# Editing a minibinder against a DUF2267 protein

The target is a DUF2267 domain-containing protein from Carbonactinospora thermoautotrophica.

Target sequence: MEYFDFVQRVARRTGLDFDSAEGVAVATLRTLADRLSPQEARQLLAQLPGELRGSVPVTRGVNPLDPQAFVCQVAETEHADRETAREHVQAVFTVVRETVSESEMAEVFEALGQEWTDLLGWRAKPHLG

Starting binder: MIEQAERDVEIIERLVQRAVRLVMRGGPGENEEIRRILEEIMMYIDRVVAILAELEGDEEVRPRIERIKKSAMRLFRIWKAVKRRLEAQERQ

In silico complex, binder last:
């Protein structure tokens, strides 16, 4: 997926203008890169459009944000209320899911964990043993 | 619909050139005019984006769609640069 198409899909899902949609995408991806390990963040960013990679630095540490803290951090970056930021996060993750391989998306889900299911609208299936 | 997106890119280009000339002159008296032009450009960018979304998958016009995307992205980057320079000027 090309950069224009990524931002366009975020704009369509959020109703934002193109500039604001780009900002939302960058804010969410920077927060996600901070939440993932450096290795996990690099693997994810390798499958995203190159111009987004330039905007999202990979840090050395892991910031162990839970889903609510993640949304709060995005809200502060965007200067938006938390419900609006929640919708933006959901939109961006949906477009990421459309962009990256199923195996990469599964690794992201594994890294985040089951407590993220309500925010992101997916379920990790429990292992029966 | 594709012809309207092509015309809108031409309009965006002319407006971007005007905004660049005004911001390069650098006088605070130009700031409101530059801001008005930047808002108008974003209106046309959003129209182009909407038209291209409606044409997604149309193989007959795909080469034209790709040219419009490249032009719109180039112009959007210039738009951002002008906006950043305007904001710096408004702080002074």
């Amino acid at each position: 997926m090309e950069y224009f198409d990524f931002v366009q899909r975020v704009a369509r899902r959020t109703g934002l203008d193109f500039d604001s949609a780009e900002g939302v995408a960058v804010a969410t991806l920077r927060t996600l890169a901070d939440r993932l390990s450096p290795q996990e963040a690099r693997q994810l960013l390798a499958q995203l459009p190159g111009e987004l990679r330039g905007s999202v630095p990979v840090t050395r540490g892991v910031n162990p944000l839970d889903p609510q803290a993640f949304v709060c951090q995005v809200a502060e970056t965007e200067h938006a209320d938390r419900e609006t930021a929640r919708e933006h996060v959901q939109a961006v993750f949906t477009v990421v899911r459309e962009t990256v391989s199923e195996s990469e998306m599964a690794e992201v889900f594994e890294a985040l964990g089951q407590e993220w299911t309500d925010l992101l609208g997916w379920r990790a299936k429990p292992h029966l043993g | 619909m594709i012809e309207q997106a092509e015309r809108d890119v031409e309009i965006i280009e002319r407006l971007v050139q005007r905004a660049v000339r005004l911001v390069m002159r650098g006088g605070p008296g130009e700031n409101e005019e530059i801001r008005r032009i930047l808002e108008e450009i974003m209106m046309y960018i959003d129209r182009v984006v909407a038209i291209l979304a409606e044409l997604e998958g149309d193989e007959e016009v795909r080469p034209r769609i790709e040219r419009i995307k490249k032009s719109a992205m180039r112009l959007f980057r210039i738009w951002k640069a002008v906006k950043r320079r305007l904001e710096a000027q408004e702080r002074q």

Nothing here is measured in a lab: every structure and outcome is a computed prediction.

## Helices 2 and 3 and the loop between them

Variant 1 edits the binder with R35H/V49A/F76Y. On helix 2, R35 has no stable partner, while V49 lies against target F4, Q8 and F18, with a backbone hydrogen bond to Q8. On helix 3, F76 rests on target F18, D19 and E22.

Predicted association improves, and this becomes the running best. Y76 keeps the ring's contacts and adds hydrogen bonds to D19 and E22. A49 retains only its packing with F4 and Q8, and H35 stays free. Binder M42 now reaches target F18, and binder A72 reaches target F4. A smaller residue at 49 may let the helices settle closer, though no edit can be credited alone.

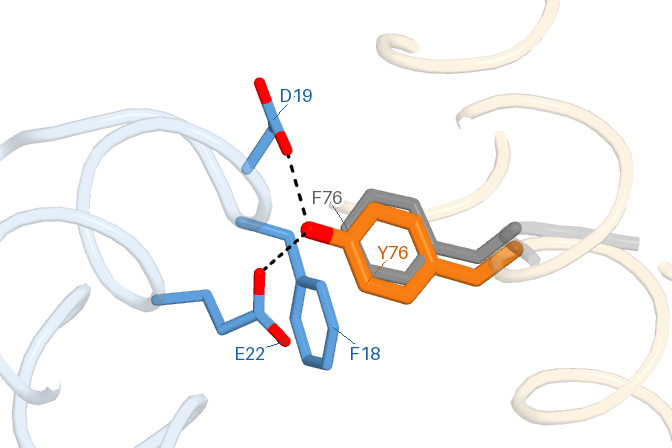
F76Y beside target F18, D19 and E22, with the old side chain gray, the new one orange and target residues blue. Here and below, any dashes link polar atoms that lie close in one sampled model; some don't hold up in repeat predictions, and the text doesn't count them.

Variant 2 is A50V/E56T/E66D. A50 grazes target Q8, loop residue E56 forms a salt bridge with target R9, and E66 sits near the like charge of target E2. With these edits applied, predicted binding is reduced. The binder docks differently, and none of the new residues holds a contact. Threonine cannot replace the charge that paired with R9, which may contribute.

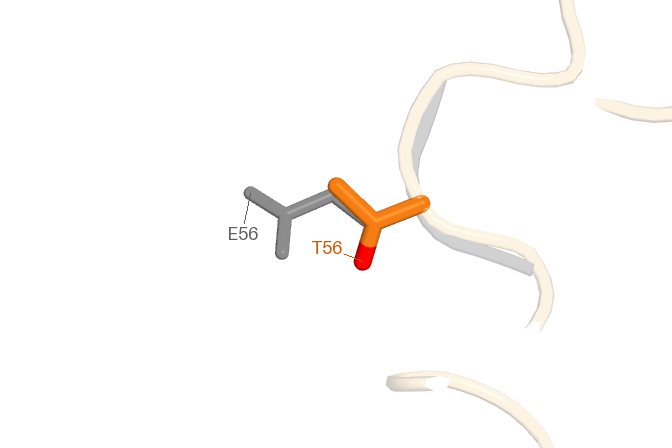
E56T, with the old binder laid onto the new pose and no target residue near enough to draw.

Variant 3 is D46N/A72L/K83R. D46 touches target D17 and hydrogen-bonds to the backbone of target F18, A72 meets target F4, and K83 pairs with target D19. The computed verdict is a loss. All three replacements keep those contacts, but binder A49 loses target Q8. The larger leucine could be nudging the helices away, although the contacts leave the cause unclear.

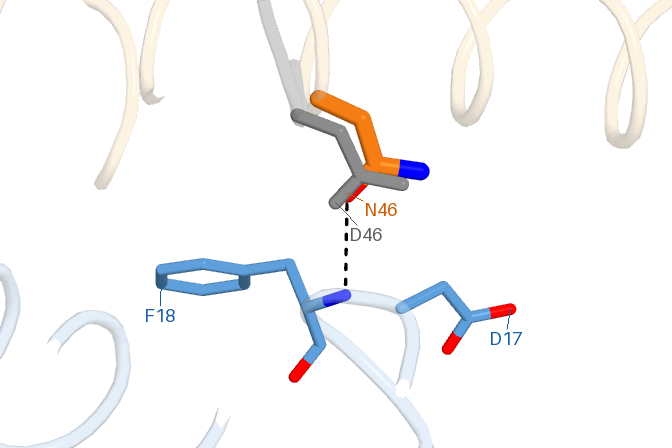
D46N beside target D17 and F18.

Variant 4 is E56I/K69R/A72I. E56 pairs with target R9, and A72 touches target F4. K69 lies along target F4 and D5 and forms a salt bridge with D5. The substitutions reduce predicted affinity. The binder shifts, and all three positions lose their partners. Arginine preserves the charge at 69, so its shape, the branched bulk at 72 or the missing acid at 56 may be responsible.

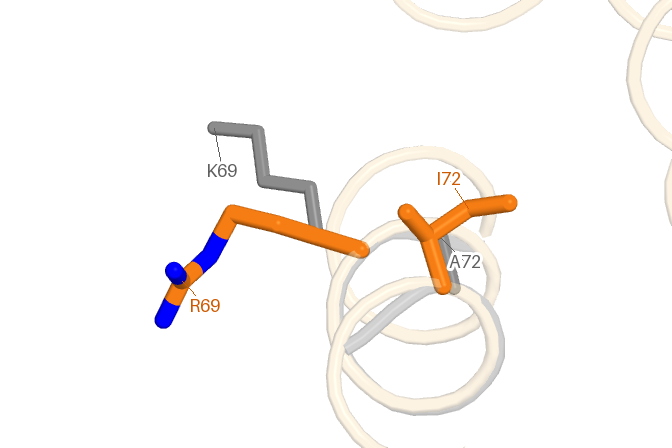
K69R and A72I, with the old binder laid onto the new pose and no target residue near enough to draw.

## Around target F4 and F18

Variant 5 is M43R/L52A/E66Q. M43 makes no lasting contact, L52 rests on target F4, and E66 is close to acidic target E2. Modelled association improves, making this the running best, with the edits of variant 1 retained.

R43 stays free, A52 only brushes F4, and Q66 only brushes E2. Binder A49 gains target F18 as binder M73 loses it. Glutamine probably relieves repulsion from E2, and alanine may let helix 2 sit more snugly, but their contributions cannot be separated.

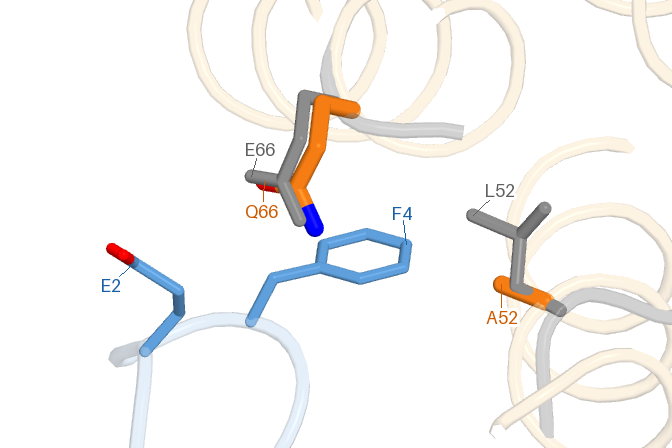
L52A and E66Q beside target E2 and F4.

Variant 6 is K69W/R77K/K80L. These helix 3 residues form salt bridges with target D5, E51 and E22, respectively, and K69 also lies against target F4. Predicted binding is greatly reduced. No reliable docking arrangement emerges, so the new contacts are unknown. Removing two positive charges that face acids, while adding a bulky ring beside F4, is a plausible cause.

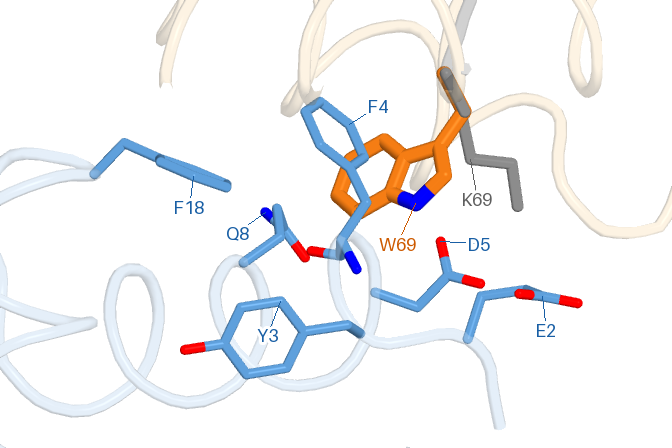
K69W, with the variant laid onto the earlier pose, near target E2, Y3, F4, D5, Q8 and F18.

Variant 7 is D46Y/A53N/Y76W. D46 touches target D17 and bonds to the backbone of target F18, and A53 meets target Q8. Y76 covers F18 and hydrogen-bonds to target D19 and E22. The predicted verdict is a large loss. The binder cannot be placed with confidence. All three side chains grow, which may crowd the interface, and tyrosine at 46 is unlikely to reproduce the short aspartate's hydrogen bond.

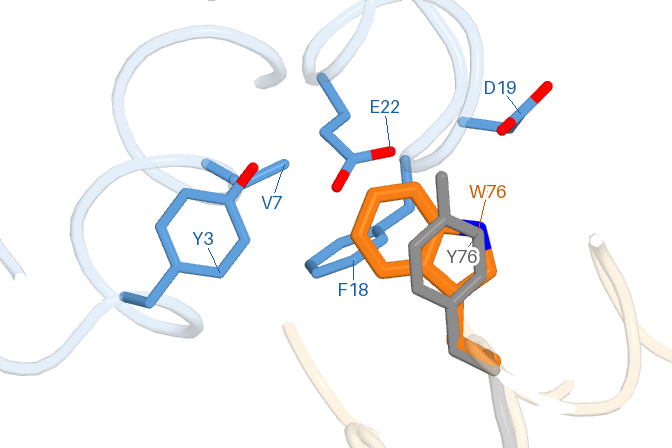
Y76W, with the variant laid onto the earlier pose, near target Y3, V7, F18, D19 and E22.

Variant 8 is A49L/Y76N/K83P. A49 nestles against target F4, Q8 and F18, Y76 lies on target F18, D19 and E22, and K83 pairs with D19. The substitutions sharply reduce expected affinity. The pose changes, leaving all three positions without steady partners. Leucine may overfill the space at 49, asparagine lacks the ring's broad surface, and proline both removes a charge and tends to disrupt helices.

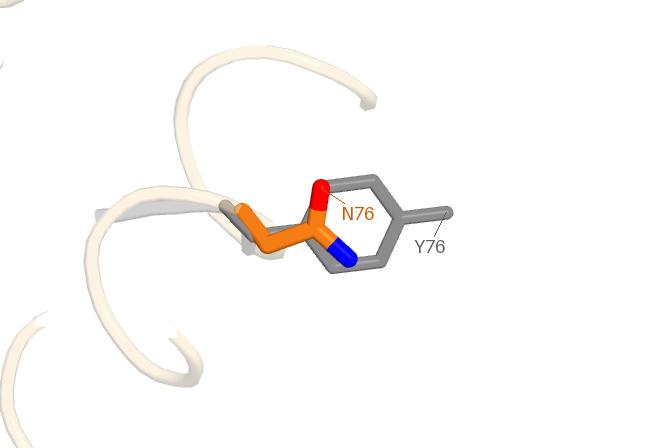
Y76N, with the old binder laid onto the new pose and no target residue near enough to draw.

Variant 9 is A50Q/A52E/K69R. The two alanines lightly touch target Q8 and F4, respectively, while K69 contacts target F4 and D5. Modelled association deteriorates. The binder sits elsewhere, with none of the new residues engaged. Glutamate is probably a poor neighbour for the nonpolar F4 ring. K69R again accompanies a changed pose, though again with other edits present.

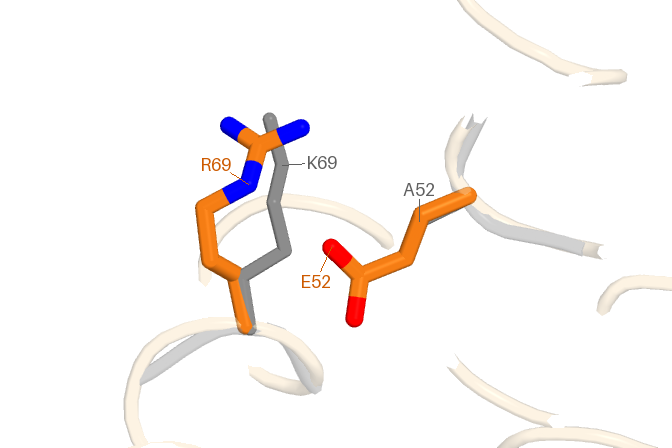
K69R and A52E, with the old binder laid onto the new pose and no target residue near enough to draw.

## Helix 3 and its neighbours

Variant 10 is M73N/Y76K/K80R. M73 rests on target Y3, Y76 spans target F18, D19 and E22, and K80 forms a salt bridge with E22. With these applied, predicted binding is much reduced. The binder docks in another way, and all three positions lose contact. Lysine at 76 might seem suited to the nearby acids, but packing against the target's aromatic rings from 73 and 76 may matter more than added charge.

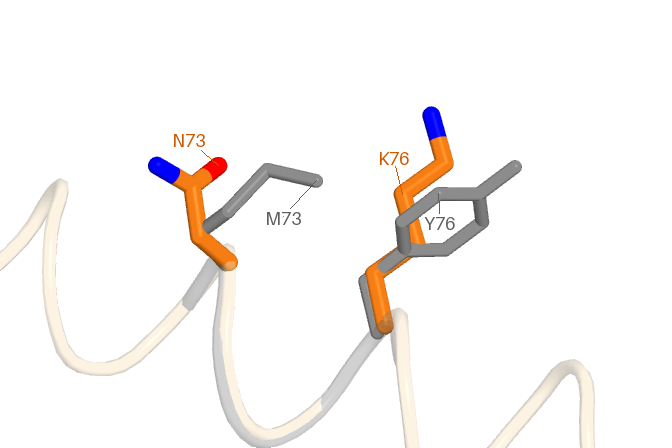
Y76K and M73N, with the old binder laid onto the new pose and no target residue near enough to draw.

Variant 11 is D46N/M73Y/R77H. D46 meets target D17 and the backbone of target F18, M73 touches target Y3, and R77 pairs with target E51. The computed verdict is a large loss. N46 keeps its contacts and Y73 touches both Y3 and E51, but H77 has no stable partner. Histidine is shorter than arginine and mostly uncharged, so the lost salt bridge is a likely contributor. D46N has now appeared in two losses despite keeping its hydrogen bond, so it cannot be assumed harmless.

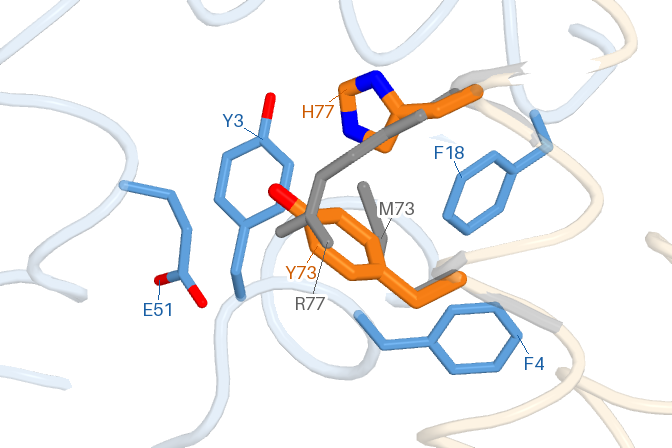
M73Y and R77H near target Y3, F4, F18 and E51.

Variant 12 is A49L/M73Y/R77N. A49 contacts target F4, Q8 and F18, M73 contacts target Y3, and R77 bridges to target E51. The substitutions greatly reduce predicted affinity. In the altered pose, L49 and Y73 are disengaged and N77 only skims target S55. Extra bulk near the target's rings and the missing positive charge could each contribute.

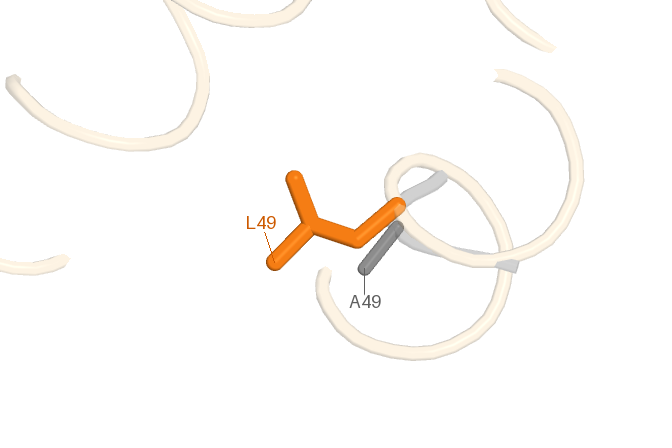
A49L, with the old binder laid onto the new pose and no target residue near enough to draw.

Variant 13 is E39R/I68V/Y76F. Neither E39 nor I68 holds a target contact, while Y76 lies on target F18, D19 and E22 and hydrogen-bonds to both acids. Predicted association holds about level, and variant 5 remains the running best.

F76 keeps the packing without the hydrogen bonds, R39 and V68 stay free, and binder M73 regains target F18. This suggests that the ring matters more than the hydroxyl, and that the added hydrogen bonds may not explain the gain in variant 1.

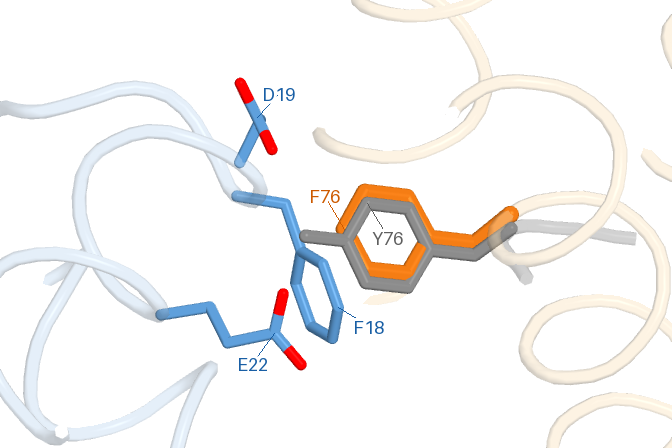
Y76F beside target F18, D19 and E22.

## Contacts across both helices

Variant 14 is E56D/A72Y/Y76Q. E56 pairs with target R9, A72 touches target F4, and Y76 covers target F18, D19 and E22. With these applied, modelled binding is sharply reduced. The binder moves, and none of the replacements finds a steady partner. Glutamine can hydrogen-bond but offers no ring, tyrosine may be too large at 72, and aspartate may be too short to reach R9.

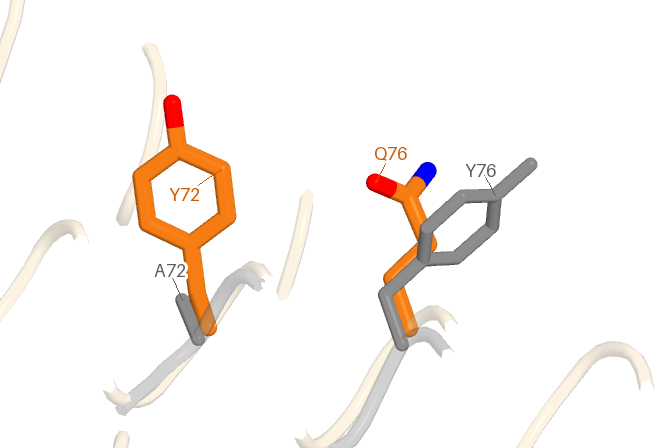
Y76Q and A72Y, with the old binder laid onto the new pose and no target residue near enough to draw.

Variant 15 is A53P/K69H/Y76W. A53 meets target Q8, K69 meets target F4 and D5, and Y76 meets target F18, D19 and E22. The predicted verdict is a large loss. The pose differs, and all these contacts disappear. Proline may distort helix 2, and histidine lacks lysine's reach and dependable charge. Both variants with tryptophan at 76 fare poorly, hinting that a double ring does not fit.

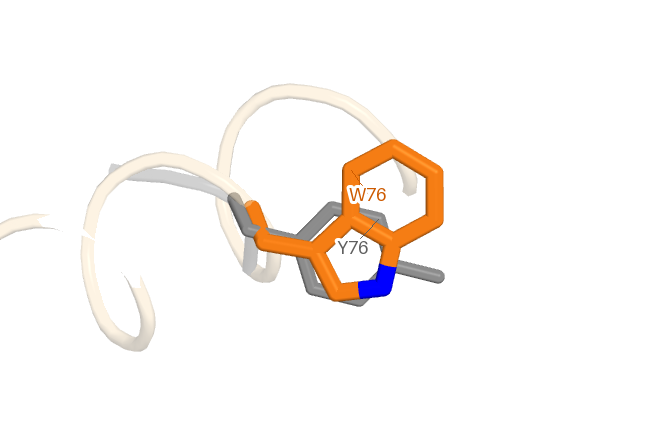
Y76W, with the old binder laid onto the new pose and no target residue near enough to draw.

Variant 16 is M42Y/A49H/K69Y. M42 lies across target D17, F18 and D19, A49 touches target F4, Q8 and F18, and K69 contacts F4 and pairs with target D5. The substitutions greatly reduce expected affinity. No trustworthy pose is found. Three rigid rings probably crowd a surface that suits small or flexible side chains, and the charge facing D5 is gone.

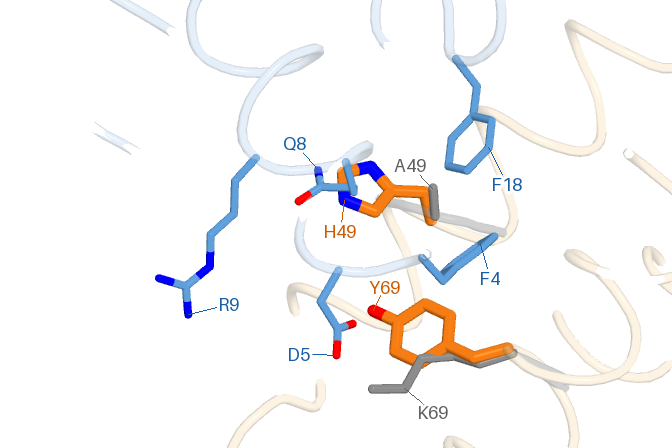
A49H and K69Y, with the variant laid onto the earlier pose, near target F4, D5, Q8, R9 and F18.

Variant 17 is I45V/R77E/K80R. I45 rests on target F18, while R77 and K80 form salt bridges with target E51 and E22. Predicted association deteriorates. V45 still touches F18 and R80 still pairs with E22, but E77 has no partner. Binder A49 loses F18, and binder D46 comes close to the like charge of target D17. Reversing the charge that faces E51 is the most apparent explanation, though it is not tested alone.

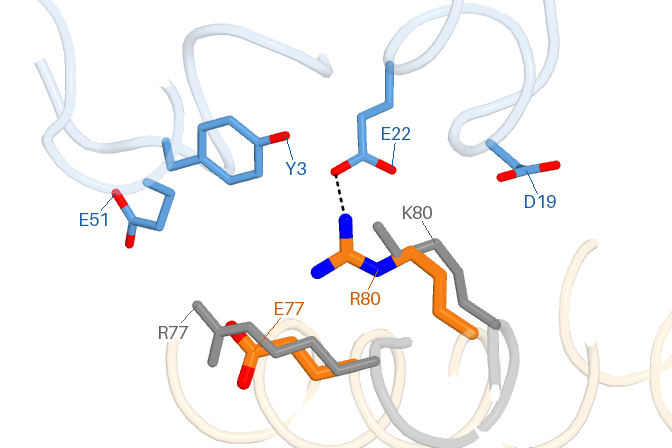
K80R and R77E near target Y3, D19, E22 and E51.

## What this target wants

The overall best is variant 5, carrying R35H/M43R/V49A/L52A/E66Q/F76Y. Its interface is confidently modelled, and its predicted binding is far better than that of the starting binder.

Final binder: MIEQAERDVEIIERLVQRAVRLVMRGGPGENEEIHRILEEIMRYIDRVAAIAAELEGDEEVRPRIQRIKKSAMRLYRIWKAVKRRLEAQERQ

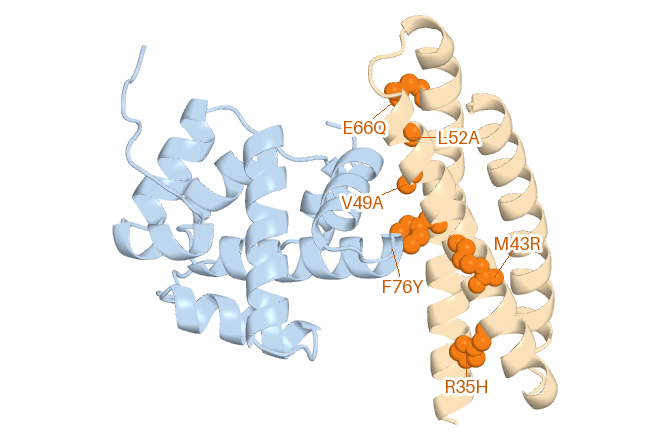
The final complex, with the target pale blue, the binder pale orange and side chains that differ from the start as orange spheres.

The predictions favor close packing around target Y3, F4 and F18. Binder M42 and I45 cover F18, and M73 meets Y3. Small residues suit binder positions 49, 53 and 72, which face target F4, Q8 and F18, and alanine also serves at 52. Position 76 favors a single aromatic ring, either tyrosine or phenylalanine.

Around this patch, the predictions favor complementary charges. Binder K69, R77, K80 and K83 pair with target D5, E51, E22 and D19, respectively, while binder E56 pairs with target R9. Neutral glutamine at 66 avoids placing an acid beside target E2. Binder D46 hydrogen-bonds to the backbone of F18, and binder W79 rests on D19.

Because the edits come in groups, the cautions are inferences. The predictions argue against bulk at 49 or 72, tryptophan or a nonaromatic residue at 76, prolines in the contacting helices, and replacing E56, K69 or R77, even with a residue of the same charge.